Mutating a nanobody against 2-dehydro-3-deoxy-6-phosphogalactonate aldolase

The target is 2-dehydro-3-deoxy-6-phosphogalactonate aldolase, possibly a single domain of it: MNHPGLQTAMAHCGLIAILRGIKPAEAEAVGNALYDAGFRLIEVPLNSPDPLASIRAMRAALPTDCLIGAGTGLNPDDCARVQDAGGELIVMPHRDAAVIRTAHQLGMES

The starting nanobody, numbered sequentially along its chain, is: QVQLQESGGGLVQPGGSLRLSCAASGFTISGRFLRWYRQAPGEEREFVAFINPSGSITNYADSVKGRFTISRDNGKNTLYLQMNSLKPEDTAVYFCVASRPLEPGSWGQGTQVTVSS

The predicted pose of the binder on its target:
């Protein structure tokens, strides 16, 4: 692993990998490396570069026992965009009832 | 009442094809992620295929890539699995799942696929 943010996320999250700043071009390779290391939950923060493209790339490449999702700066409209990219998970540091309701209506985890 | 019902299984020779269906009742599939799993006797359930709500994203287990195709028809509230070039290793009970991955979900009853010469 040569991405600094990835190494930090792996050190701090035994269950969820948070890929701050990941670019779409890196997404498949980084996602595969995390999966091979045993991670089964991966979050792409929405303040990352082109985050939906990264989610789409990882969902297409990774086995589906690995959940892929979005976090940081979420509003209810983001849930549908994440769902269309193949993301099943919304990660919120603080609960937002509107986001939770929308995610639930769209069959996503929150 | 949420229910999923698989159908379309049967006995087929190696190299043959089958199309499985999974009809949903009590809910609509149009907003749901859908998966196929399979389980051979004495084995754990194995992921087979995945499709997102719009159908724009699909994913397959390596063992079935290029041979199986997942699809959905939201108007018929039905999920499909087209299985081509079947091998004896594909023998299993096939299940559809509409629940979220982290939640123990409603599984269908399963449909038996047997590939044997």
């Amino acid at each position: 692993m040569n991405h600094p943010g990835l190494q930090t996320a792996m050190a701090h999250c035994g269950l969820i990998a948070i890929l701050r700043g990941i670019k779409p071009a890196e997404a498949e390779a980084v996602g595969n490396a995390l999966y091979d290391a045993g991670f089964r939950l991966i979050e792409v923060p929405l303040n990352s570069p082109d985050p939906l493209a990264s989610i789409r790339a990882m969902r297409a490449a990774l086995p589906t026992d690995c959940l892929i999702g979005a976090g940081t700066g979420l509003n209810p409209d983001d849930c549908a965009r994440v769902q269309d990219a193949g993301g099943e998970l919304i990660v919120m540091p603080h609960r937002d009832a509107a986001v939770i309701r929308t995610a639930h209506q769209l069959g996503m985890e929150s | 009442q949420v229910q999923l019902q698989e159908s379309g299984g049967g006995l087929v020779q190696p190299g043959g094809s089958l199309r499985l269906s999974c009809a949903a009742s009590g809910f609509t599939i149009s907003g749901r992620f859908l998966r196929w799993y399979r389980q051979a006797p004495g084995e754990e359930r194995e992921f087979v295929a995945f499709i997102n709500p719009s159908g724009s994203i699909t994913n397959y287990a390596d063992s079935v890539k290029g041979r199986f195709t997942i699809s959905r028809d939201n108007g018929k509230n039905t999920l499909y699995l087209q299985m081509n070039s079947l091998k004896p290793e594909d023998t299993a009970v096939y299940f559809c799942v509409a629940s979220r991955p982290l939640e123990p979900g409603s599984w269908g009853q399963g449909t038996q696929v047997t590939v044997s010469s």

Every structure and binding outcome here is computed rather than measured.

The first candidate carries R100H and L102Y, and the pair is a large predicted loss for binding. In the starting design, our initial template, the CDR3 residue R100 hydrogen bonds to target H104 and forms a salt bridge with target E109, against which binder L102 also rests. The candidate has no reliable modelled position on the target. Histidine is shorter than arginine and mostly uncharged, so it probably gives up the salt bridge, but either mutation could be responsible.

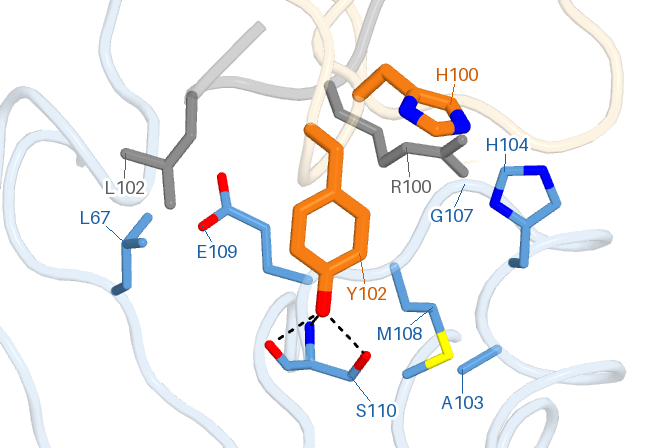
R100H and L102Y near target H104, G107 and E109, with old side chains gray, new ones orange and target residues blue. Only one of the repeated predictions is pictured each time, with dashes for its possible hydrogen bonds; the discussion ignores those that don't recur across predictions.

R35Y is predicted to weaken binding greatly. From CDR1, R35 hydrogen bonds to the side chain and backbone of target T64 and pairs with the negative charge of target E88. Tyrosine can donate a hydrogen bond, but it is rigid and neutral, which may be why no convincing complex emerges.

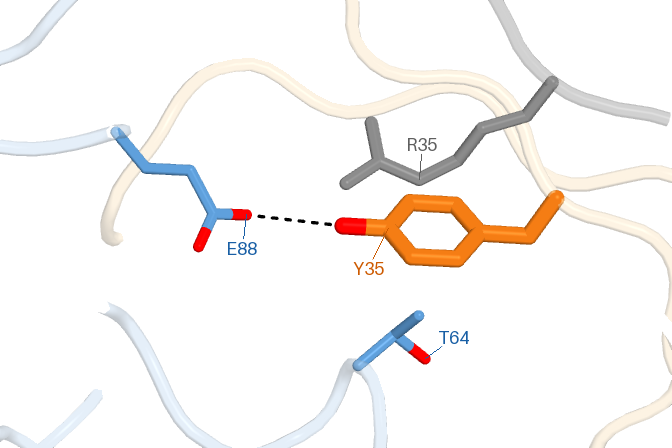
R35Y beside target T64 and E88.

It would seem that R35Y with S56H leaves predicted affinity far lower. In the template, S56 of CDR2 hydrogen bonds to the backbone of target D84. The candidate cannot be placed with confidence, and since R35Y does that alone, we learn only that the histidine does not rescue it.

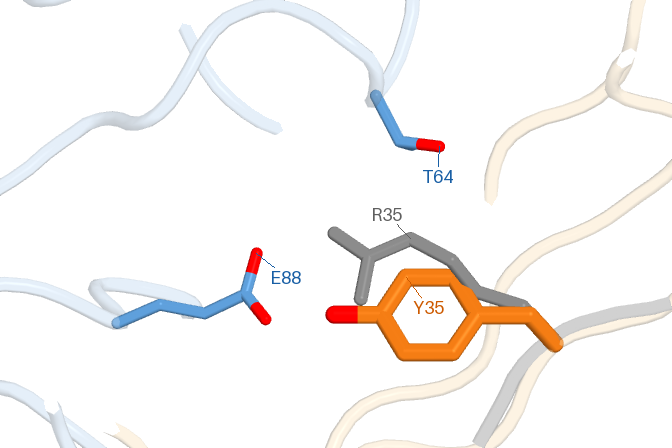
R35Y laid onto the template's pose, near target T64 and E88.

R35Q is a large loss for modelled binding. Glutamine is flexible and polar, yet the binding geometry again becomes uncertain. Like tyrosine, it cannot form a salt bridge with target E88, which suggests that this site needs arginine's charge along with its ability to reach target T64.

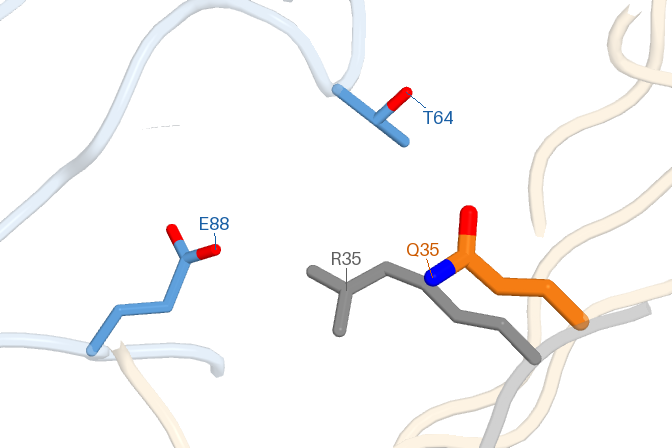
R35Q beside target T64 and E88.

I57G with P101A sharply weakens predicted binding. I57 in CDR2 lies against target R56, R59, A85 and G86, whereas P101 in CDR3 only grazes target E88 and E109. Glycine removes the packing side chain and loosens the backbone, a plausible reason why no dependable complex appears, though the alanine may also contribute.

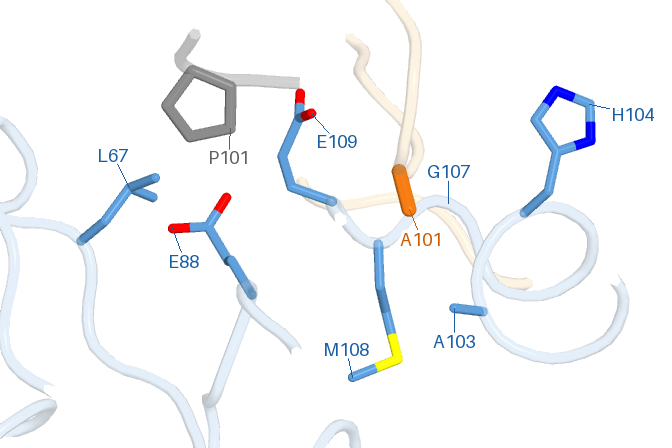
P101A laid onto the template's pose, near target E88 and E109.

S56D appears to leave computed affinity much lower. It replaces the small, neutral serine that bonds to the backbone of target D84 with a larger, negative group. Crowding or repulsion from that target aspartate is likely, but the candidate's placement is too uncertain to confirm either.

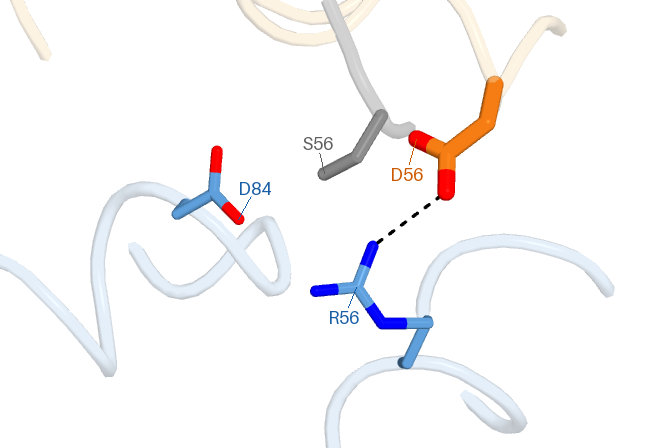
S56D near target R56 and D84.

F33P with R100Y is a large predicted loss for binding. The template's F33, in CDR1, covers target Q83, G86, G87 and E88. Proline removes that aromatic surface and constrains the backbone, while tyrosine at binder position 100 removes the charge facing target E109. No trustworthy arrangement results, and the two effects cannot be separated.

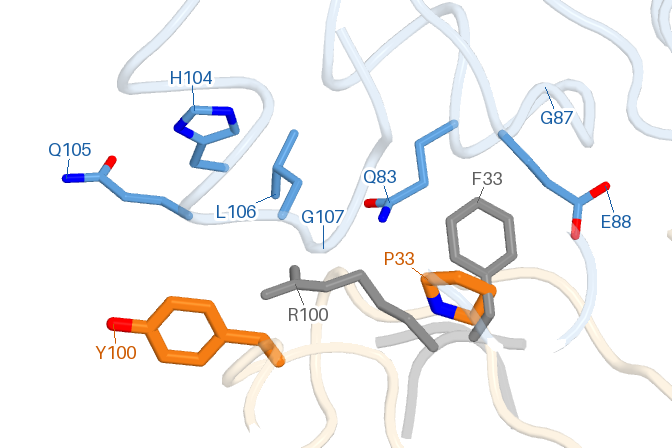
F33P and R100Y with target Q83, G87, E88, H104 and G107.

F50N with R100K is expected to weaken binding severely. F50 in CDR2 packs against target R59 and T64, and a small polar asparagine offers much less surface. Lysine keeps the charge of binder R100 but lacks its flat, hydrogen-bonding guanidinium group. Either change might explain why the candidate finds no clear position.

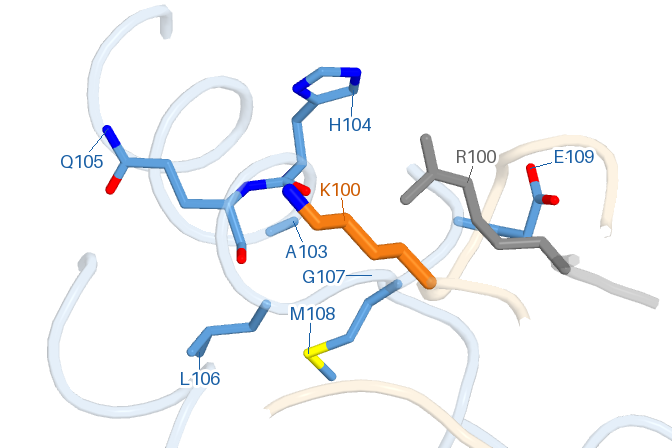
R100K laid onto the template's pose, near target H104, G107 and E109.

It would seem that F33L leaves predicted affinity far lower. Leucine is still hydrophobic, yet no well-defined complex is found. Target G86 and G87 have no side chains, and a flat ring probably lies on their exposed backbone better than a branched group does.

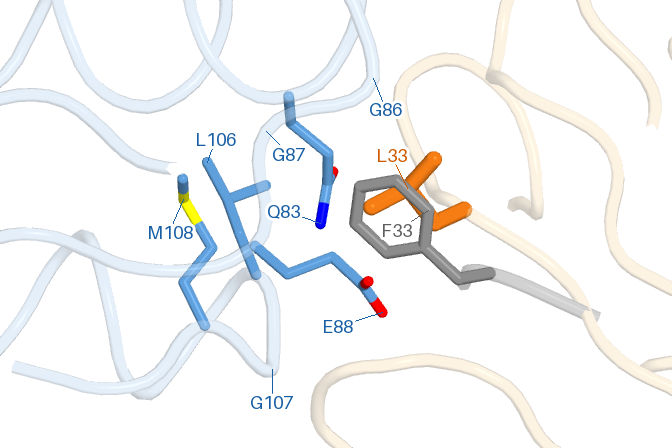
F33L against target Q83, G86, G87 and E88.

R35S with R100K is a large loss for computed binding. Serine is too short to span target T64 and E88, and lysine alters the group facing target E109. The unresolved placement matches the other replacements of binder R35, although the lysine's share is unknown.

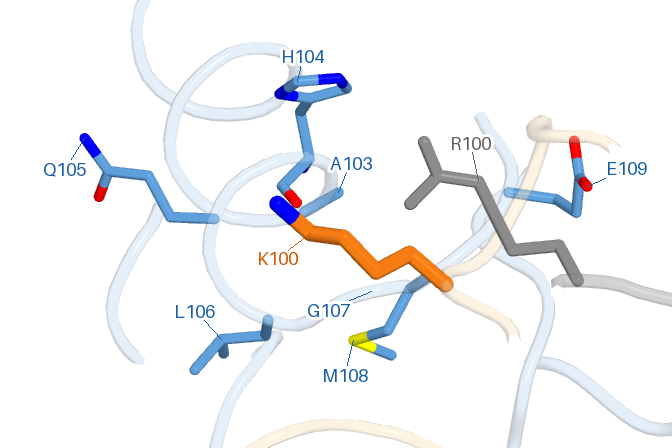
R100K overlaid on the template's pose, beside target H104, M108 and E109.

F50Y strongly weakens modelled binding. It adds only a hydroxyl to the ring that meets target R59 and T64, yet the complex is no longer reliably predicted. Perhaps the hydroxyl has no room, or is buried without a partner. The starting design is still the template.

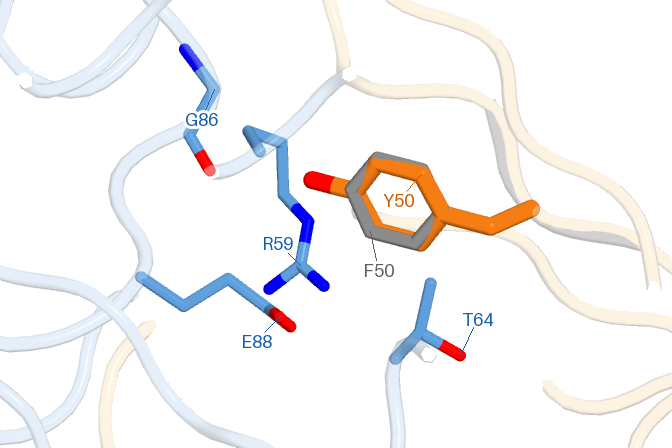
F50Y laid onto the template's pose, near target R59, T64, G86 and E88.

I57V with P101L appears to leave predicted affinity much higher, and this candidate becomes the template. Valine, one carbon smaller than isoleucine, keeps the packing on target R59, A85 and G86, though here it loses target R56. Binder L101 makes no consistent contact where proline brushed the target. The contacts do not explain so large a gain; an easier fit in CDR2 or a freer CDR3 backbone could each play a part.

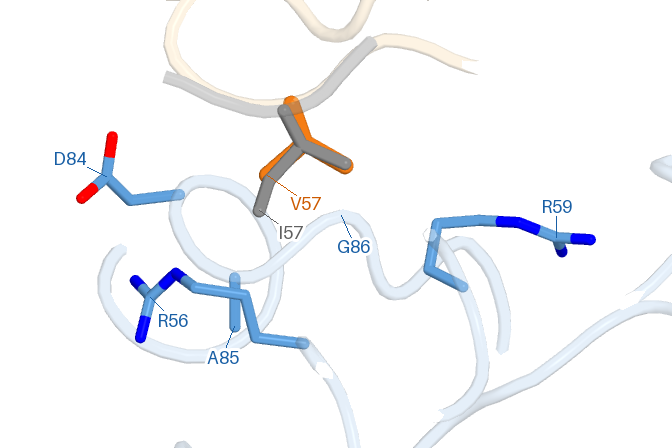
I57V among target R56, R59, A85 and G86.

S99Q is a predicted loss for binding and is not kept. In CDR3, glutamine preserves serine's hydrogen bond to the backbone of target G107 and adds packing there. Its neighbours shift, however. Binder G31 and R100 gain hydrogen bonds to target Q83 and M108 respectively, while binder F33 loses its packing on target G107 and binder R100 its packing on target H104. The longer side chain may disturb more than it adds.

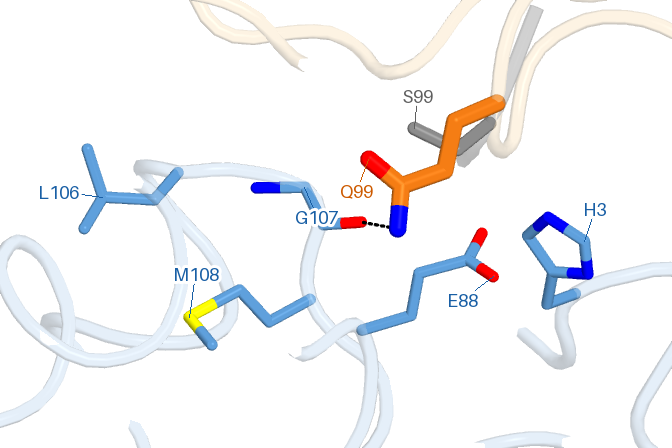
S99Q near target L106, G107 and M108.

S54N with S56R is predicted to weaken binding greatly. In the template, these CDR2 serines offer their hydroxyls to target D84. An arginine might look like a natural partner for that aspartate, but the candidate yields no credible complex. Larger side chains may not fit this close hydrogen-bond arrangement, though neither mutation is tested alone.

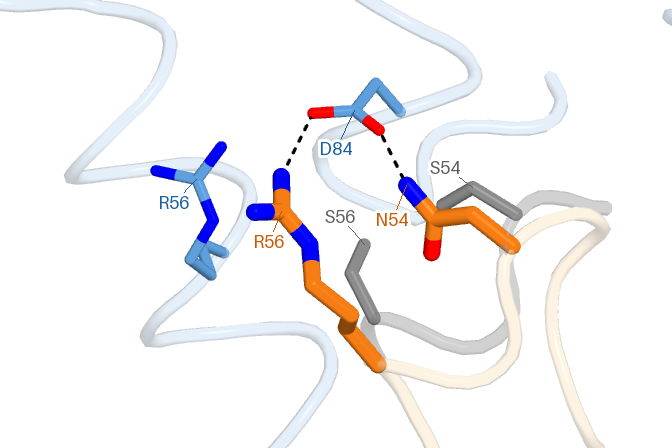
S54N and S56R near target R56 and D84.

It would seem that R100I leaves computed affinity lower, so the template stands. Arginine bonds to target H104, packs along target H104, G107 and M108, and pairs with target E109, whereas isoleucine holds no lasting contact. Binder S99 also loses its bond to target G107, although binder V57 picks up target R56. The complex is still predicted to form, so arginine seems helpful here without being essential.

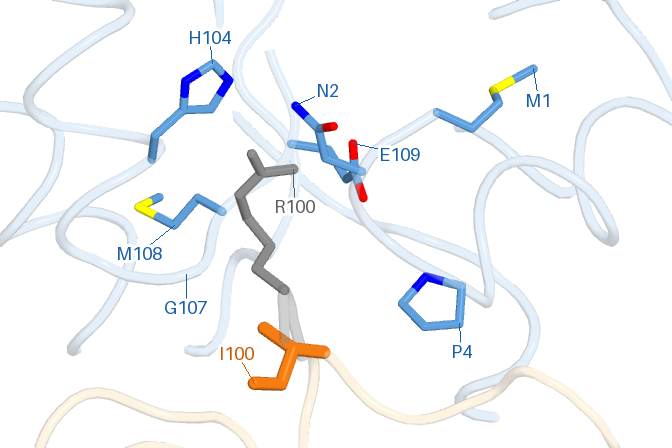
R100I near target H104, G107, M108 and E109.

G31S is a gain for predicted binding, and it joins I57V and P101L in the template. The backbone hydrogen bond between this CDR1 position and target G107 survives, while serine adds a hydrogen bond to the backbone of target Q105 and packs against target L106. Binder F33 also gains contact with target M108. Serine seems small enough to add these interactions without displacing the existing one.

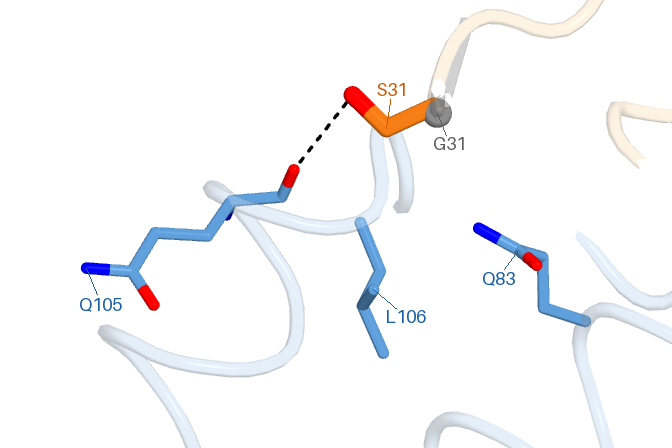
G31S beside target Q83, Q105 and L106.

F33Y sharply weakens modelled binding and is dropped. The ring keeps most of its packing and gains a hydrogen bond to the backbone of target G87, but loses contact with target G86. These small changes do not readily explain the size of the loss. Taken with F33L, the result suggests a site closely matched to phenylalanine, where a new hydrogen bond may not repay the cost of burying a hydroxyl.

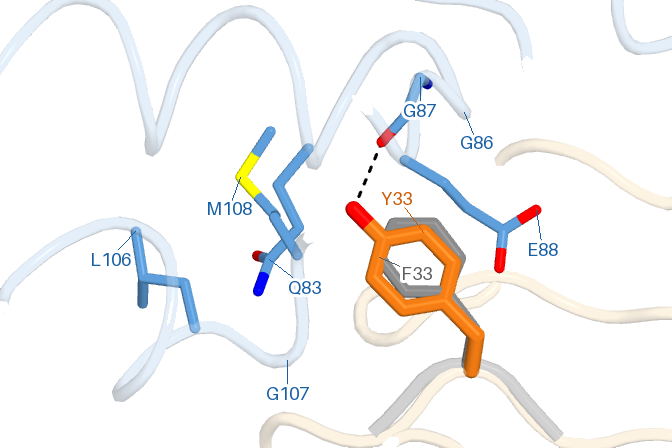
F33Y against target Q83, G86, G87, E88, G107 and M108.

V97P with S106Y appears to leave predicted affinity far lower. Both positions are in CDR3, where V97 rests on target H3 and S106 only just reaches it. Proline could distort the base of the loop, and tyrosine could crowd the histidine, but with no reliable placement these remain guesses. The template is unchanged.

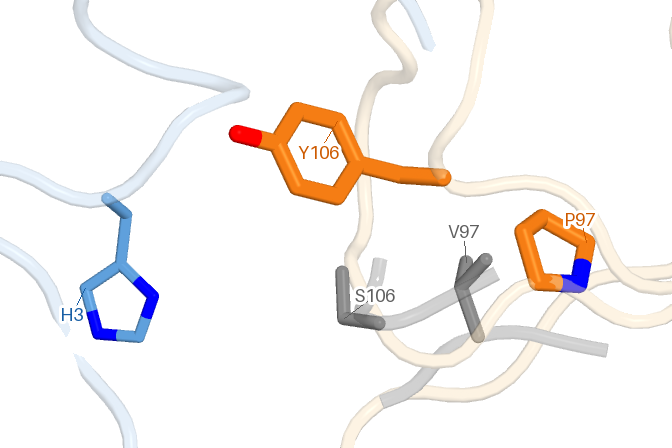
V97P and S106Y near target H3.

V57I is a loss for predicted binding, so valine stays. In this template either side chain packs against target R56, R59, A85 and G86, and the contacts do not explain the difference. The reversal does isolate binder position 57, suggesting that valine fits better and supplies at least part of the gain seen with I57V and P101L together.

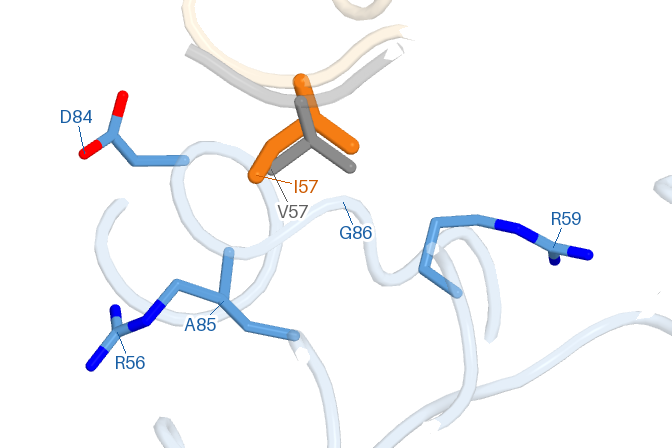
V57I among target R56, R59, A85 and G86.

The best design overall carries G31S, I57V and P101L, and is predicted to bind far better than the start, with a confidently modelled interface: QVQLQESGGGLVQPGGSLRLSCAASGFTISSRFLRWYRQAPGEEREFVAFINPSGSVTNYADSVKGRFTISRDNGKNTLYLQMNSLKPEDTAVYFCVASRLLEPGSWGQGTQVTVSS

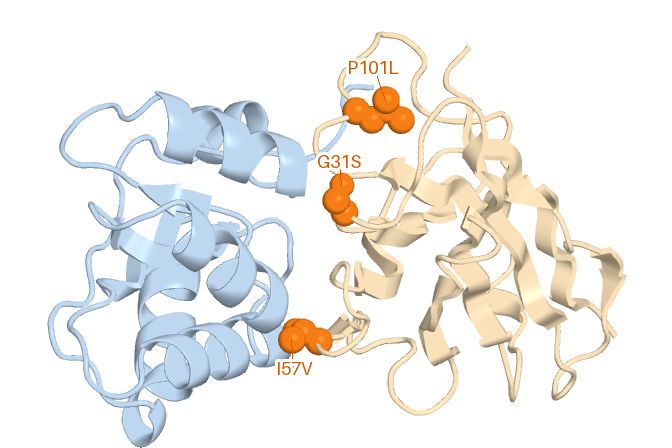
The whole final complex, with the target pale blue, the binder pale orange and the side chains from G31S, I57V and P101L as orange spheres.

For this target, the predictions favor a binder that meets the acidic residues with particular partners: R35 linking target E88 and T64, R100 facing target E109, and the small S54 and S56 beside target D84. They favor phenylalanine at binder position 33, over target G86 and G87, and at position 50, against target R59 and T64, with a compact valine at 57. Exposed target backbone is met by short polar side chains, namely binder S31, N52, N59 and S99, although the asparagines are never varied. Binder L101 is carried along, with its own contribution unknown.

The predictions disfavor removing either arginine's charge, adding a hydroxyl to either phenylalanine, trading the ring at binder position 33 for leucine, placing an acid next to target D84, and enlarging binder V57 or S99. An added contact seems to help when, as with G31S, it leaves the surrounding packing intact.